# Design review: a minibinder against a Lactococcus CPBP family intramembrane glutamic endopeptidase

The binder covers a mostly helical surface of this endopeptidase, where leucines, isoleucines and aromatic side chains are interspersed with a few charged residues. Binder helices 1 and 4 supply most of the contacts, joined by the N-terminal loop.

Target sequence: MFFIVGGNIFIALAHHLYFQMTPALEAFPEHSIDVASYLGRTPFWTHSLDLFVIGPISEELIFREYLYRLFDKKWLAYFVSVTVFAWVHAGFTYSFFLYLPMSLIVTLAYHRRKAIGESIVLHSSIDLINTYLPNLLSFWVF

Starting binder: SKLSKKESFEHFKIIRKLSKIRVKLRKEDSDDDDDDDYDELEDIIDKVIDDPGDDENLKELEDFIKEKPHFMPFSMIDLMFALFLYKIKRN

Here is the predicted structure of the unmutated complex.
């Protein structure tokens, strides 16, 4: 519980700093419009199951139980998983640094106990907050 | 501990099953034309899984995504990367 709360506080602070430092036209991921459209055209239960349950489970299986476990050295596994997660989602855009704090803290949750449960819960909670509370962060930026 | 080939296969099966659930959820909220596209995507993915060494199946998947960018590519990026990791671990 405390790691989940602390992780989300870390994400909020990191995102605030990111939006302060990044040009407005380049700050948002390219897929943000597609996500917003999906939220608007689908029932709450449908996109909630998709984005906050199935997505986080699938991504943690990919980046933690798969990618992380390809490496013997734990510090190498950590930094490869962190970097590749951010790169796969953002490519060579400023958004890489938007995803980097999330990648750091979610991978740390897995790295601590080698158990995917806490990393899934943290991942899902970050996605939930980013989806429904971005106005709070946008309010502070403006 | 290091990921075994058996664990890799079982993980990929779970990821694929989760992807199919996501496709079903999106079909129920989309047009009939989108239903054909989801069926085509599922067929392409099945071909890639059946022969992961065949670059033509991977090209077909790439071409599908390029032609249909509105098909929620944010949800497909993870699946494509999972296919890539699965292919690497099998080799």
């Amino acid at each position: 519980m405390f790691f989940i709360v602390g992780g989300n506080i870390f994400i909020a602070l990191a995102h605030h700093l990111y939006f302060q430092m990044t040009p407005a036209l380049e700050a948002f991921p390219e897929h943000s419009i597609d996500v917003a459209s999906y939220l608007g055209r689908t029932p709450f239960w449908t996109h909630s199951l998709d984005l906050f349950v199935i997505g986080p489970i699938s991504e943690e299986l990919i980046f933690r139980e798969y990618l992380y476990r390809l490496f013997d050295k734990k510090w190498l596994a950590y930094f490869v998983s962190v970097t590749v997660f951010a790169w796969v989602h953002a490519g060579f855009t400023y958004s890489f640094f938007l995803y980097l704090p999330m990648s750091l803290i979610v991978t740390l949750a897995y790295h601590r106990r080698k158990a995917i449960g806490e990393s899934i819960v943290l991942h899902s909670s970050i996605d939930l907050i980013n989806t429904y509370l971005p106005n709070l962060l946008s309010f502070w930026v403006f | 501990s290091k990921l075994s080939k058996k664990e890799s296969f079982e993980h990929f099966k779970i990821i694929r099953k989760l992807s199919k659930i996501r496709v079903k959820l999106r079909k129920e909220d989309s047009d009939d034309d989108d239903d054909d596209d989801y069926d085509e995507l599922e067929d392409i993915i099945d071909k890639v899984i059946d022969d992961p060494g065949d670059d033509e199946n991977l090209k077909e998947l790439e071409d599908f995504i390029k032609e249909k960018p509105h098909f929620m590519p944010f949800s497909m990026i993870d699946l494509m990367f999972a296919l890539f990791l699965y292919k690497i671990k099998r080799n």

Every structure and binding verdict here comes from computation rather than experiment. Each mutant is built on and compared with the reference, the best design so far, which is initially the starting binder. Swapped residues always belong to the binder.

## 1. Ser1 to Leu, Leu18 to Ala, Asp78 to Glu

On the target, Ser1 makes a backbone hydrogen bond to Arg69, Leu18 covers Ile54, Ile57 and Ser58, and Asp78 meets Ile62 and the like-charged Glu59. These swaps — predicted call: worse. The mutant cannot be placed reliably, but alanine may leave a largely hydrophobic patch uncovered.

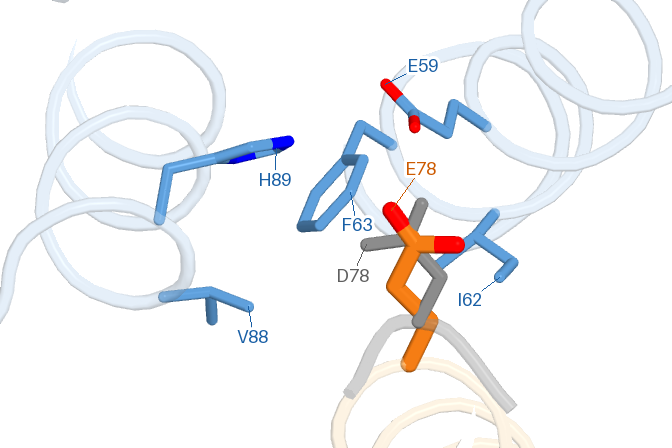
Asp78 to Glu near target Glu59 and Ile62, with the old side chain gray, the new one orange and target residues blue. Throughout, dashed lines are the polar contacts of just the one model drawn; only those that persist from model to model count as bonds in the text.

## 2. Leu3 to Ile, Glu7 to Gly, Phe74 to Met

Leu3 lies against target Tyr66 and Arg69, Glu7 pairs with that arginine, and Phe74 touches target His31. Swapping all three is predicted to weaken binding greatly. No dependable pose emerges. Glycine is a plausible cause, since it removes a salt bridge and tends to destabilize helices.

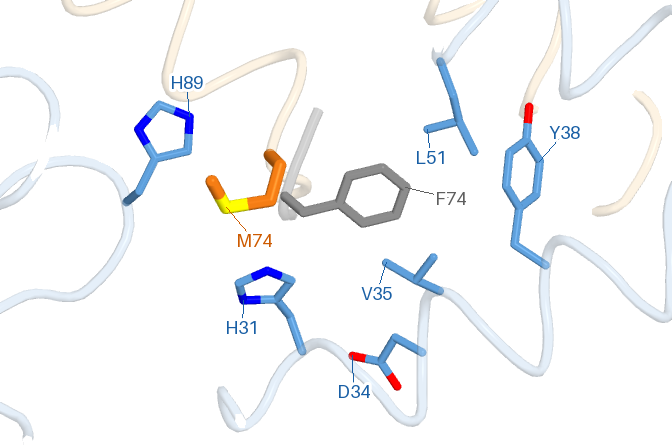
Phe74 to Met, with target His31, Asp34 and His89.

## 3. Arg22 to Asn, Leu25 to Ile, Phe74 to Val

Arg22 forms a salt bridge with target Asp50 and leans on Ile54. Leu25 contacts target Thr46, Leu49 and Asp50, while Phe74 meets His31. Entry note: this variant is expected to bind far less tightly than the reference. Its placement is uncertain, though short, neutral asparagine cannot replace the charge pair.

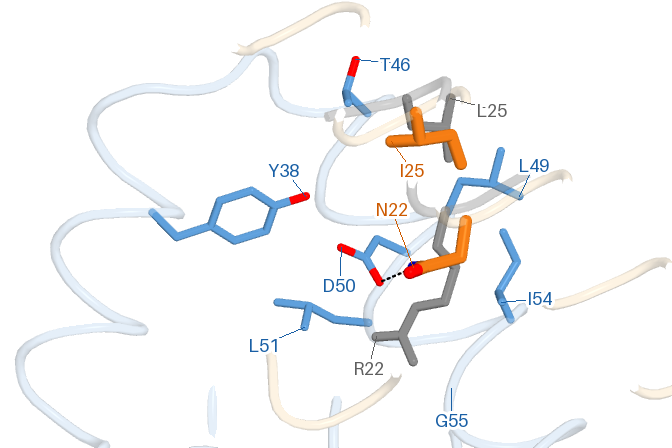
Leu25 to Ile and Arg22 to Asn, with target Thr46, Asp50 and Ile54.

## 4. Leu18 to Asn, Pro69 to Leu

Leu18 sits in helix 1 against target Ile54, Ile57 and Ser58; Pro69, in a loop, has no lasting target contact. Here is the call for this pair: predicted binding is sharply down. The pose is unresolved, but a polar amide probably suits the isoleucines poorly. Replacing proline could also disturb the loop.

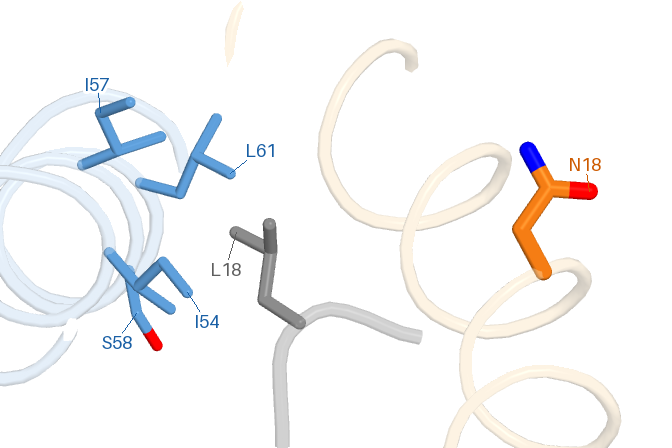
Leu18 to Asn, laid onto the reference pose beside target Ile54, Ile57 and Ser58.

## 5. His11 to Asn, Phe74 to Leu, Lys89 to Val

His11 rests on target Glu65 and Tyr66, Phe74 on target His31, and Lys89 on target Leu70. Introduced into the binder, these swaps improve predicted affinity, and this mutant becomes the reference.

Asn11 keeps the Tyr66 contact and hydrogen-bonds to the Glu65 backbone. Leu74 only grazes target Glu59 and His89, as Val89 does Leu70. The new hydrogen bond may explain the gain, although no swap is isolated.

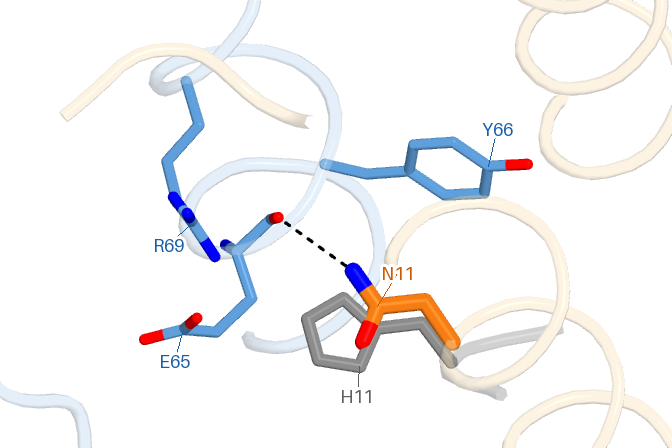
His11 to Asn, with target Glu65, Tyr66 and Arg69.

## 6. Ser1 to Ala, Phe12 to Val, Leu74 to Tyr

Ser1 bonds through its backbone to target Arg69, Phe12 contacts target Tyr66, and Leu74 brushes target Glu59 and His89. The combination greatly weakens modelled binding.

Ala1 and Val12 keep their partners, while Tyr74 meets target His31 as phenylalanine did. Target Tyr66 loses its backbone hydrogen bond from binder Ser8 and its packing with Ile15. Looser support there, or an unsuitable ring at position 74, could be responsible.

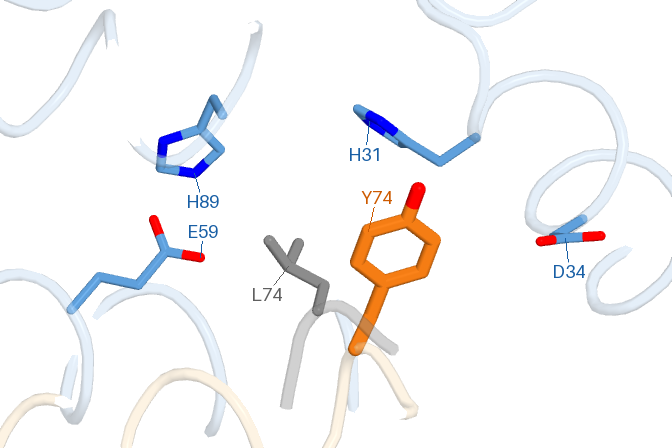
Leu74 to Tyr, with target His31, Glu59 and His89.

## 7. Ile77 to Ala, Ala82 to Leu

Both helix 4 residues make light contact, Ile77 with target Val88 and Ala82 with target Ile62 and Tyr66. Entry note: this variant is predicted to bind much less tightly than the reference.

Ala77 still skims Val88, and Leu82 presses more fully on both partners, so lost contacts do not explain the drop. Leucine may crowd a space suited to alanine.

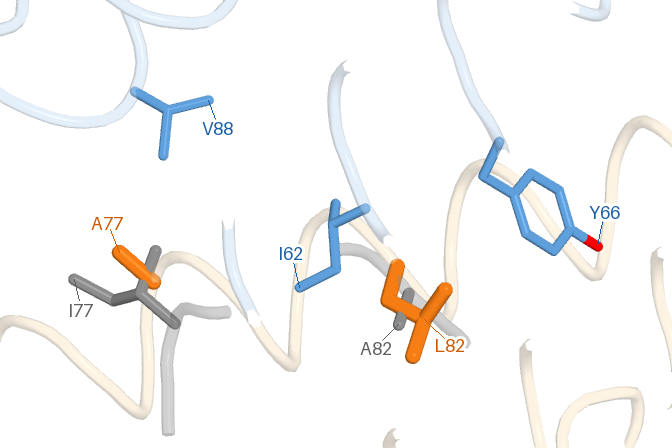
Ala82 to Leu and Ile77 to Ala, with target Ile62, Tyr66 and Val88.

## 8. Ile21 to Val, Leu25 to Ile, Arg26 to Gly

Ile21 touches target Ile54, and Leu25 spans target Thr46, Leu49 and Asp50. Arg26 lies on target Tyr38 and pairs with Asp50. Here is the call: computed binding is far down.

Val21 hardly reaches Ile54, Ile25 retains only Thr46, and Gly26 holds nothing. This end of helix 1 probably suffers from losing packing and a salt bridge together.

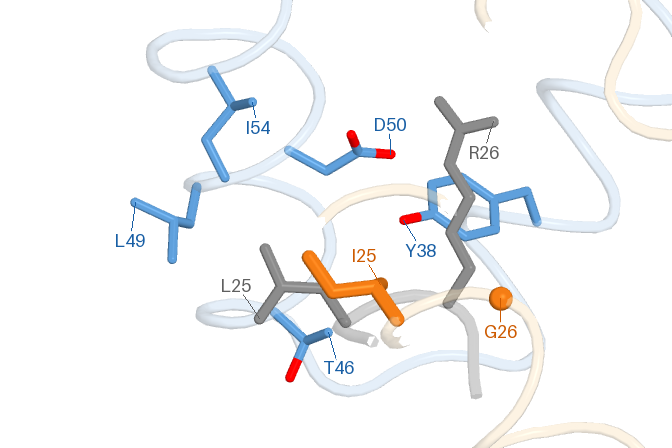
Leu25 to Ile and Arg26 to Gly, with target Tyr38, Thr46 and Asp50.

## 9. Asn11 to His, Tyr86 to Phe

Asn11 bonds to the backbone of target Glu65 and touches Tyr66, to which binder Tyr86 makes a backbone hydrogen bond. These two swaps — computed call: worse.

Phe86 preserves its bond, whereas His11 merely rests against Glu65. That supports a role for the asparagine's hydrogen bond, though the missing tyrosine hydroxyl may also matter.

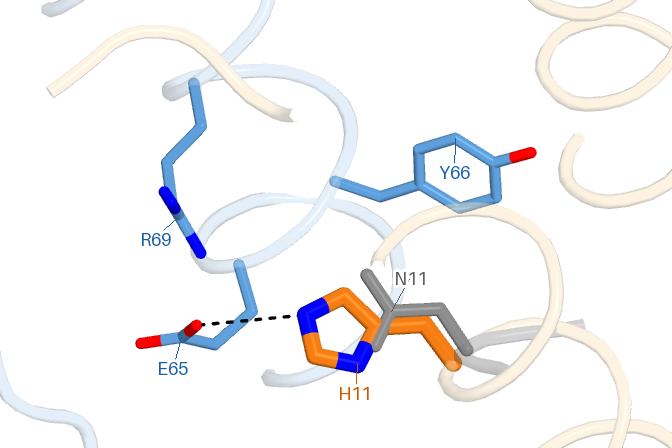
Asn11 to His, with target Glu65 and Tyr66.

## 10. Leu3 to Ile, Ser19 to Ala, Val48 to Ile

Leu3 contacts target Tyr66 and Arg69, bonding backbone to backbone with the latter. Ser19 and Val48 have no stable target partners. Together the swaps strengthen predicted binding, and all three pass into the new reference.

Ile3 reproduces leucine's contacts, and the other two stay off the interface. Elsewhere, binder Lys2 gains target Leu70 and binder Asp29 gains target Pro43 and a hydrogen bond to Thr46, while some helix 1 contacts lapse. The benefit may be indirect, through helix stability or internal packing.

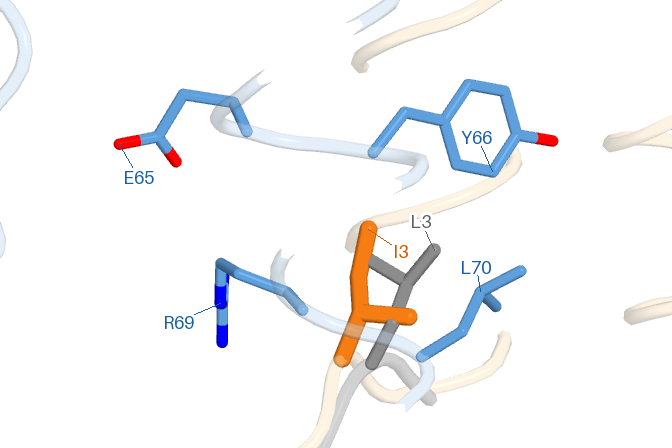
Leu3 to Ile, with target Tyr66, Arg69 and Leu70.

## 11. Val23 to Leu, Lys47 to Asp, Leu61 to Phe

These residues, in binder helices 1, 2 and 3 respectively, make no persistent target contact. Introduced into the binder, the swaps compromise predicted affinity.

None of the replacements engages the target either. Binder His70 loses its hydrogen bond and packing with target Asp34, but helix 1 gains contacts, leaving the cause unclear.

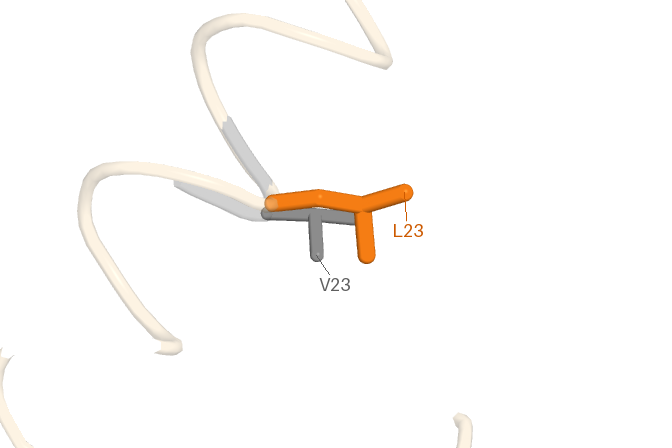
Val23 to Leu, with no target residue near enough to draw.

## 12. Asn11 to His, Asp29 to His, Leu85 to Tyr

In this reference Asn11 touches target Leu61. Asp29 meets target Thr42 and Pro43 and hydrogen-bonds to Thr46, while Leu85 covers target Tyr66 and Leu67. This trio — predicted call: worse.

His11 adds a hydrogen bond to target Glu65. His29 trades the Thr46 bond for a backbone bond to target Arg41, and Tyr85 loses Leu67. The new polar contacts apparently fail to offset the losses.

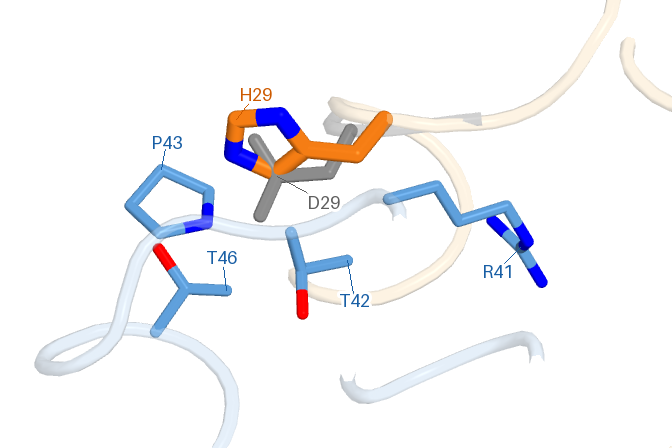
Asp29 to His, with target Arg41, Thr42, Pro43 and Thr46.

## 13. Glu7 to Leu, Arg22 to Lys, Tyr86 to Ile

Glu7 and Arg22 form salt bridges with target Arg69 and Asp50 respectively, and Tyr86 bonds through its backbone to target Tyr66. Replacing them is expected to weaken binding severely.

The modelled pose is too uncertain to read. Leucine cannot pair with arginine, and lysine, though positive, may not reproduce the reach and bonding geometry of Arg22.

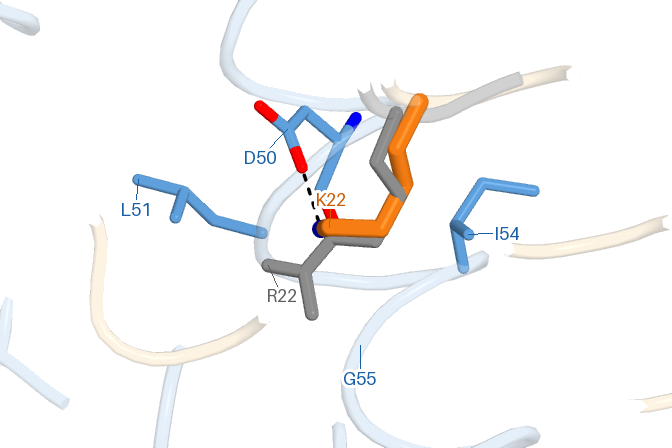
Arg22 to Lys, with target Asp50 and Ile54.

## 14. Arg26 to Ile, Leu85 to Ile

Arg26 lies on target Tyr38 and pairs with Asp50; Leu85 contacts target Tyr66 and Leu67. Entry note: this variant is computed to bind less tightly than the reference.

Ile26 keeps Tyr38, and Ile85 adds target Leu70. With that packing preserved, the missing salt bridge is a likely cost, alongside the lost bond from binder His70 to target Asp34.

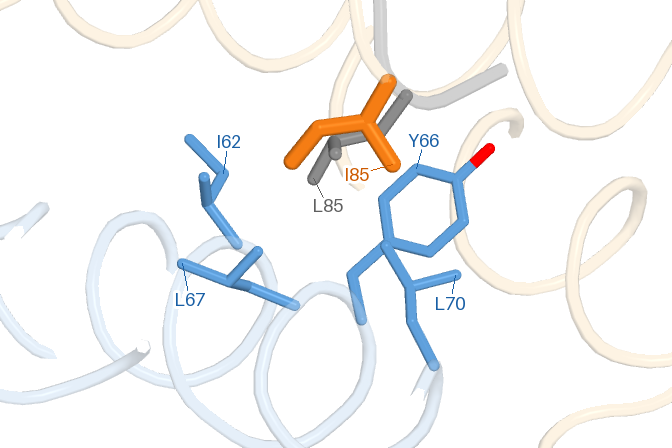
Leu85 to Ile, with target Tyr66, Leu67 and Leu70.

## 15. Phe12 to Tyr, Phe81 to Met, Tyr86 to Met

Phe81 nestles among target Ile62, Phe63, Leu67 and Val84. Phe12 brushes target Tyr66, to which Tyr86 makes its backbone bond. Here is the call: predicted binding is steeply down.

Tyr12 and Met86 keep those contacts, but Met81 reaches only Ile62 and Phe63, suggesting that a flexible chain fills this hydrophobic patch less well than a ring. Binder Asp29 also releases target Pro43 and Thr46.

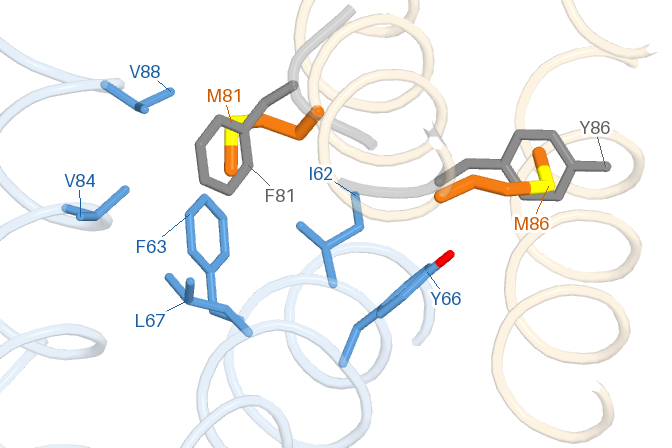
Phe81 to Met and Tyr86 to Met, with target Ile62, Phe63, Tyr66 and Val84.

## 16. Arg22 to Lys, Asp29 to Tyr, Ile77 to Leu

Arg22 engages target Asp50 and Ile54, Asp29 holds target Thr42, Pro43 and Thr46, and Ile77 grazes target Val88. Introduced into the binder, these swaps leave expected affinity badly compromised.

No trustworthy pose results, as with the earlier mutants lacking Arg22. That pattern implicates the arginine without isolating it, and a bulky tyrosine at 29 could contribute.

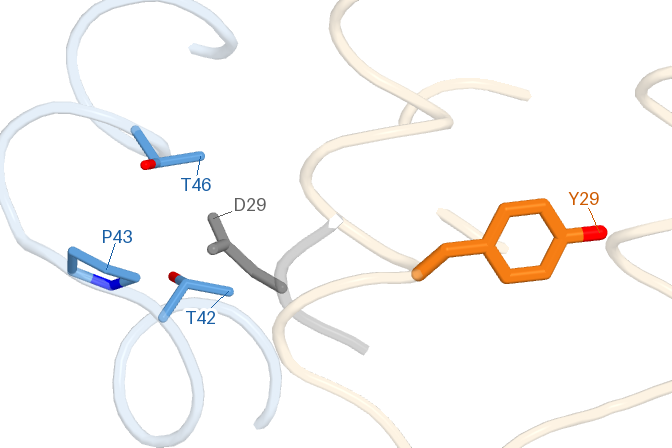
Asp29 to Tyr, laid onto the reference pose beside target Thr42, Pro43 and Thr46.

## 17. Phe12 to Gln, Leu74 to Met, Tyr86 to Val

Leu74 now rests on target His31 and His89. Phe12 lightly touches target Tyr66, the partner of Tyr86's backbone bond. These swaps — modelled call: far worse.

Gln12 stays in light contact, Met74 moves to target Asp34, Val35 and Tyr38, and Val86 loses its bond. Changes at both ends of helix 4 suggest that it sits less favorably.

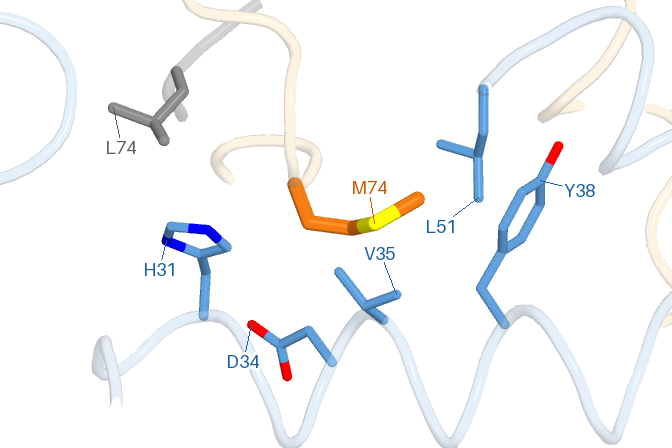
Leu74 to Met, with the old binder laid onto the new pose near target His31, Asp34, Val35 and Tyr38.

## 18. Arg26 to Tyr, Ile77 to Tyr, Phe81 to Trp

Arg26 engages target Tyr38 and Asp50, and Ile77 skims target Val88. Phe81 covers target Ile62, Phe63, Leu67 and Val84. The three swaps weaken predicted binding.

Tyr26 replaces the Asp50 salt bridge with a hydrogen bond, and Tyr77 finds no stable partner. Trp81 contacts target Val84, Trp87 and Val88, abandoning the rest of the patch, perhaps because its larger ring does not fit there.

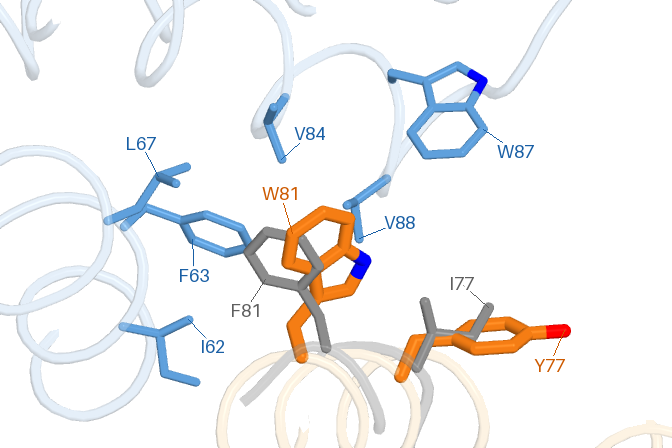
Phe81 to Trp and Ile77 to Tyr, with target Phe63, Val84, Trp87 and Val88.

## 19. Glu28 to Leu, Ile77 to Lys

Glu28 in helix 1 has no regular target contact, and Ile77 only just reaches target Val88. Entry note: this variant is predicted to bind more tightly than the reference, which it replaces.

Leu28 stays off the target, while Lys77 hydrogen-bonds to target His31 and the backbone of His89. Binder Arg26 now pairs with target Asp34, which binder His70 releases. Lysine's long reach to polar partners plausibly helps, although the two swaps are not separated.

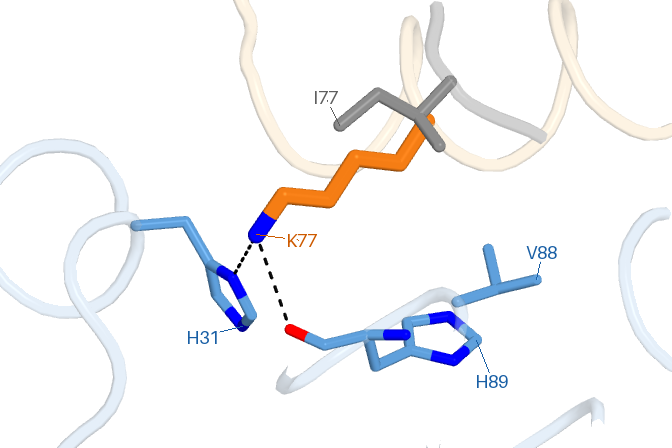
Ile77 to Lys, with target His31, Val88 and His89.

## What this target wants from a binder

Mutant 19 is the best design overall, with far better predicted binding than the start and a confidently modelled interface. It carries the swaps of mutants 5, 10 and 19: Ile3, Asn11, Ala19, Leu28, Ile48, Leu74, Lys77 and Val89.

Final binder: SKISKKESFENFKIIRKLAKIRVKLRKLDSDDDDDDDYDELEDIIDKIIDDPGDDENLKELEDFIKEKPHFMPLSMKDLMFALFLYKIVRN

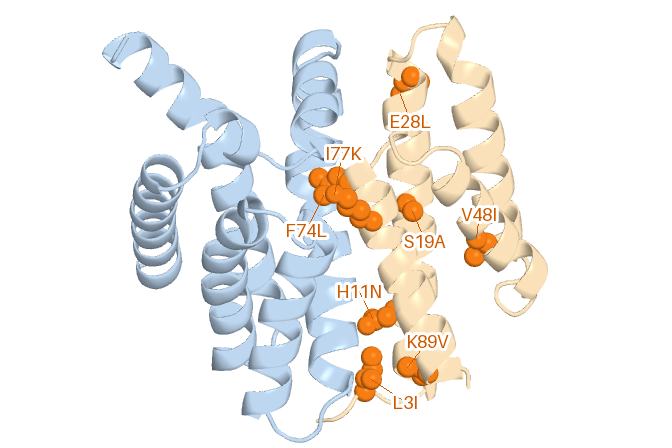
The final complex, with the target pale blue, the binder pale orange and side chains that differ from the start as orange spheres.

Because every mutant combines swaps, preferences at single positions remain inferences. Along binder helix 1, the predictions favor an aliphatic face of Ile14, Ile15, Leu18, Ile21 and Leu25 over the target stretch from Leu49 to Ile62. Charged residues flank it: Glu7 for target Arg69, Arg22 for target Asp50, and Arg26 for target Asp50 or Asp34. Short polar side chains add hydrogen bonds, Ser8 to target Tyr66, Asn11 to the target's Glu65 backbone and Asp29 to target Thr46. In the N-terminal loop, Ile3 holds target Arg69 backbone to backbone.

On helix 4, the predictions favor Phe81 in the hydrophobic patch around target Phe63, with a small Ala82 beside it and Leu85 over target Tyr66 and Leu67. Near target His31 and His89, they favor aliphatic Leu74 and a long hydrogen-bond donor, Lys77. They argue against removing the salt bridges, substituting even lysine for Arg22, making position 18 small or polar, putting glycine in helix 1, enlarging Ala82, or exchanging Phe81 for a slimmer or bulkier side chain.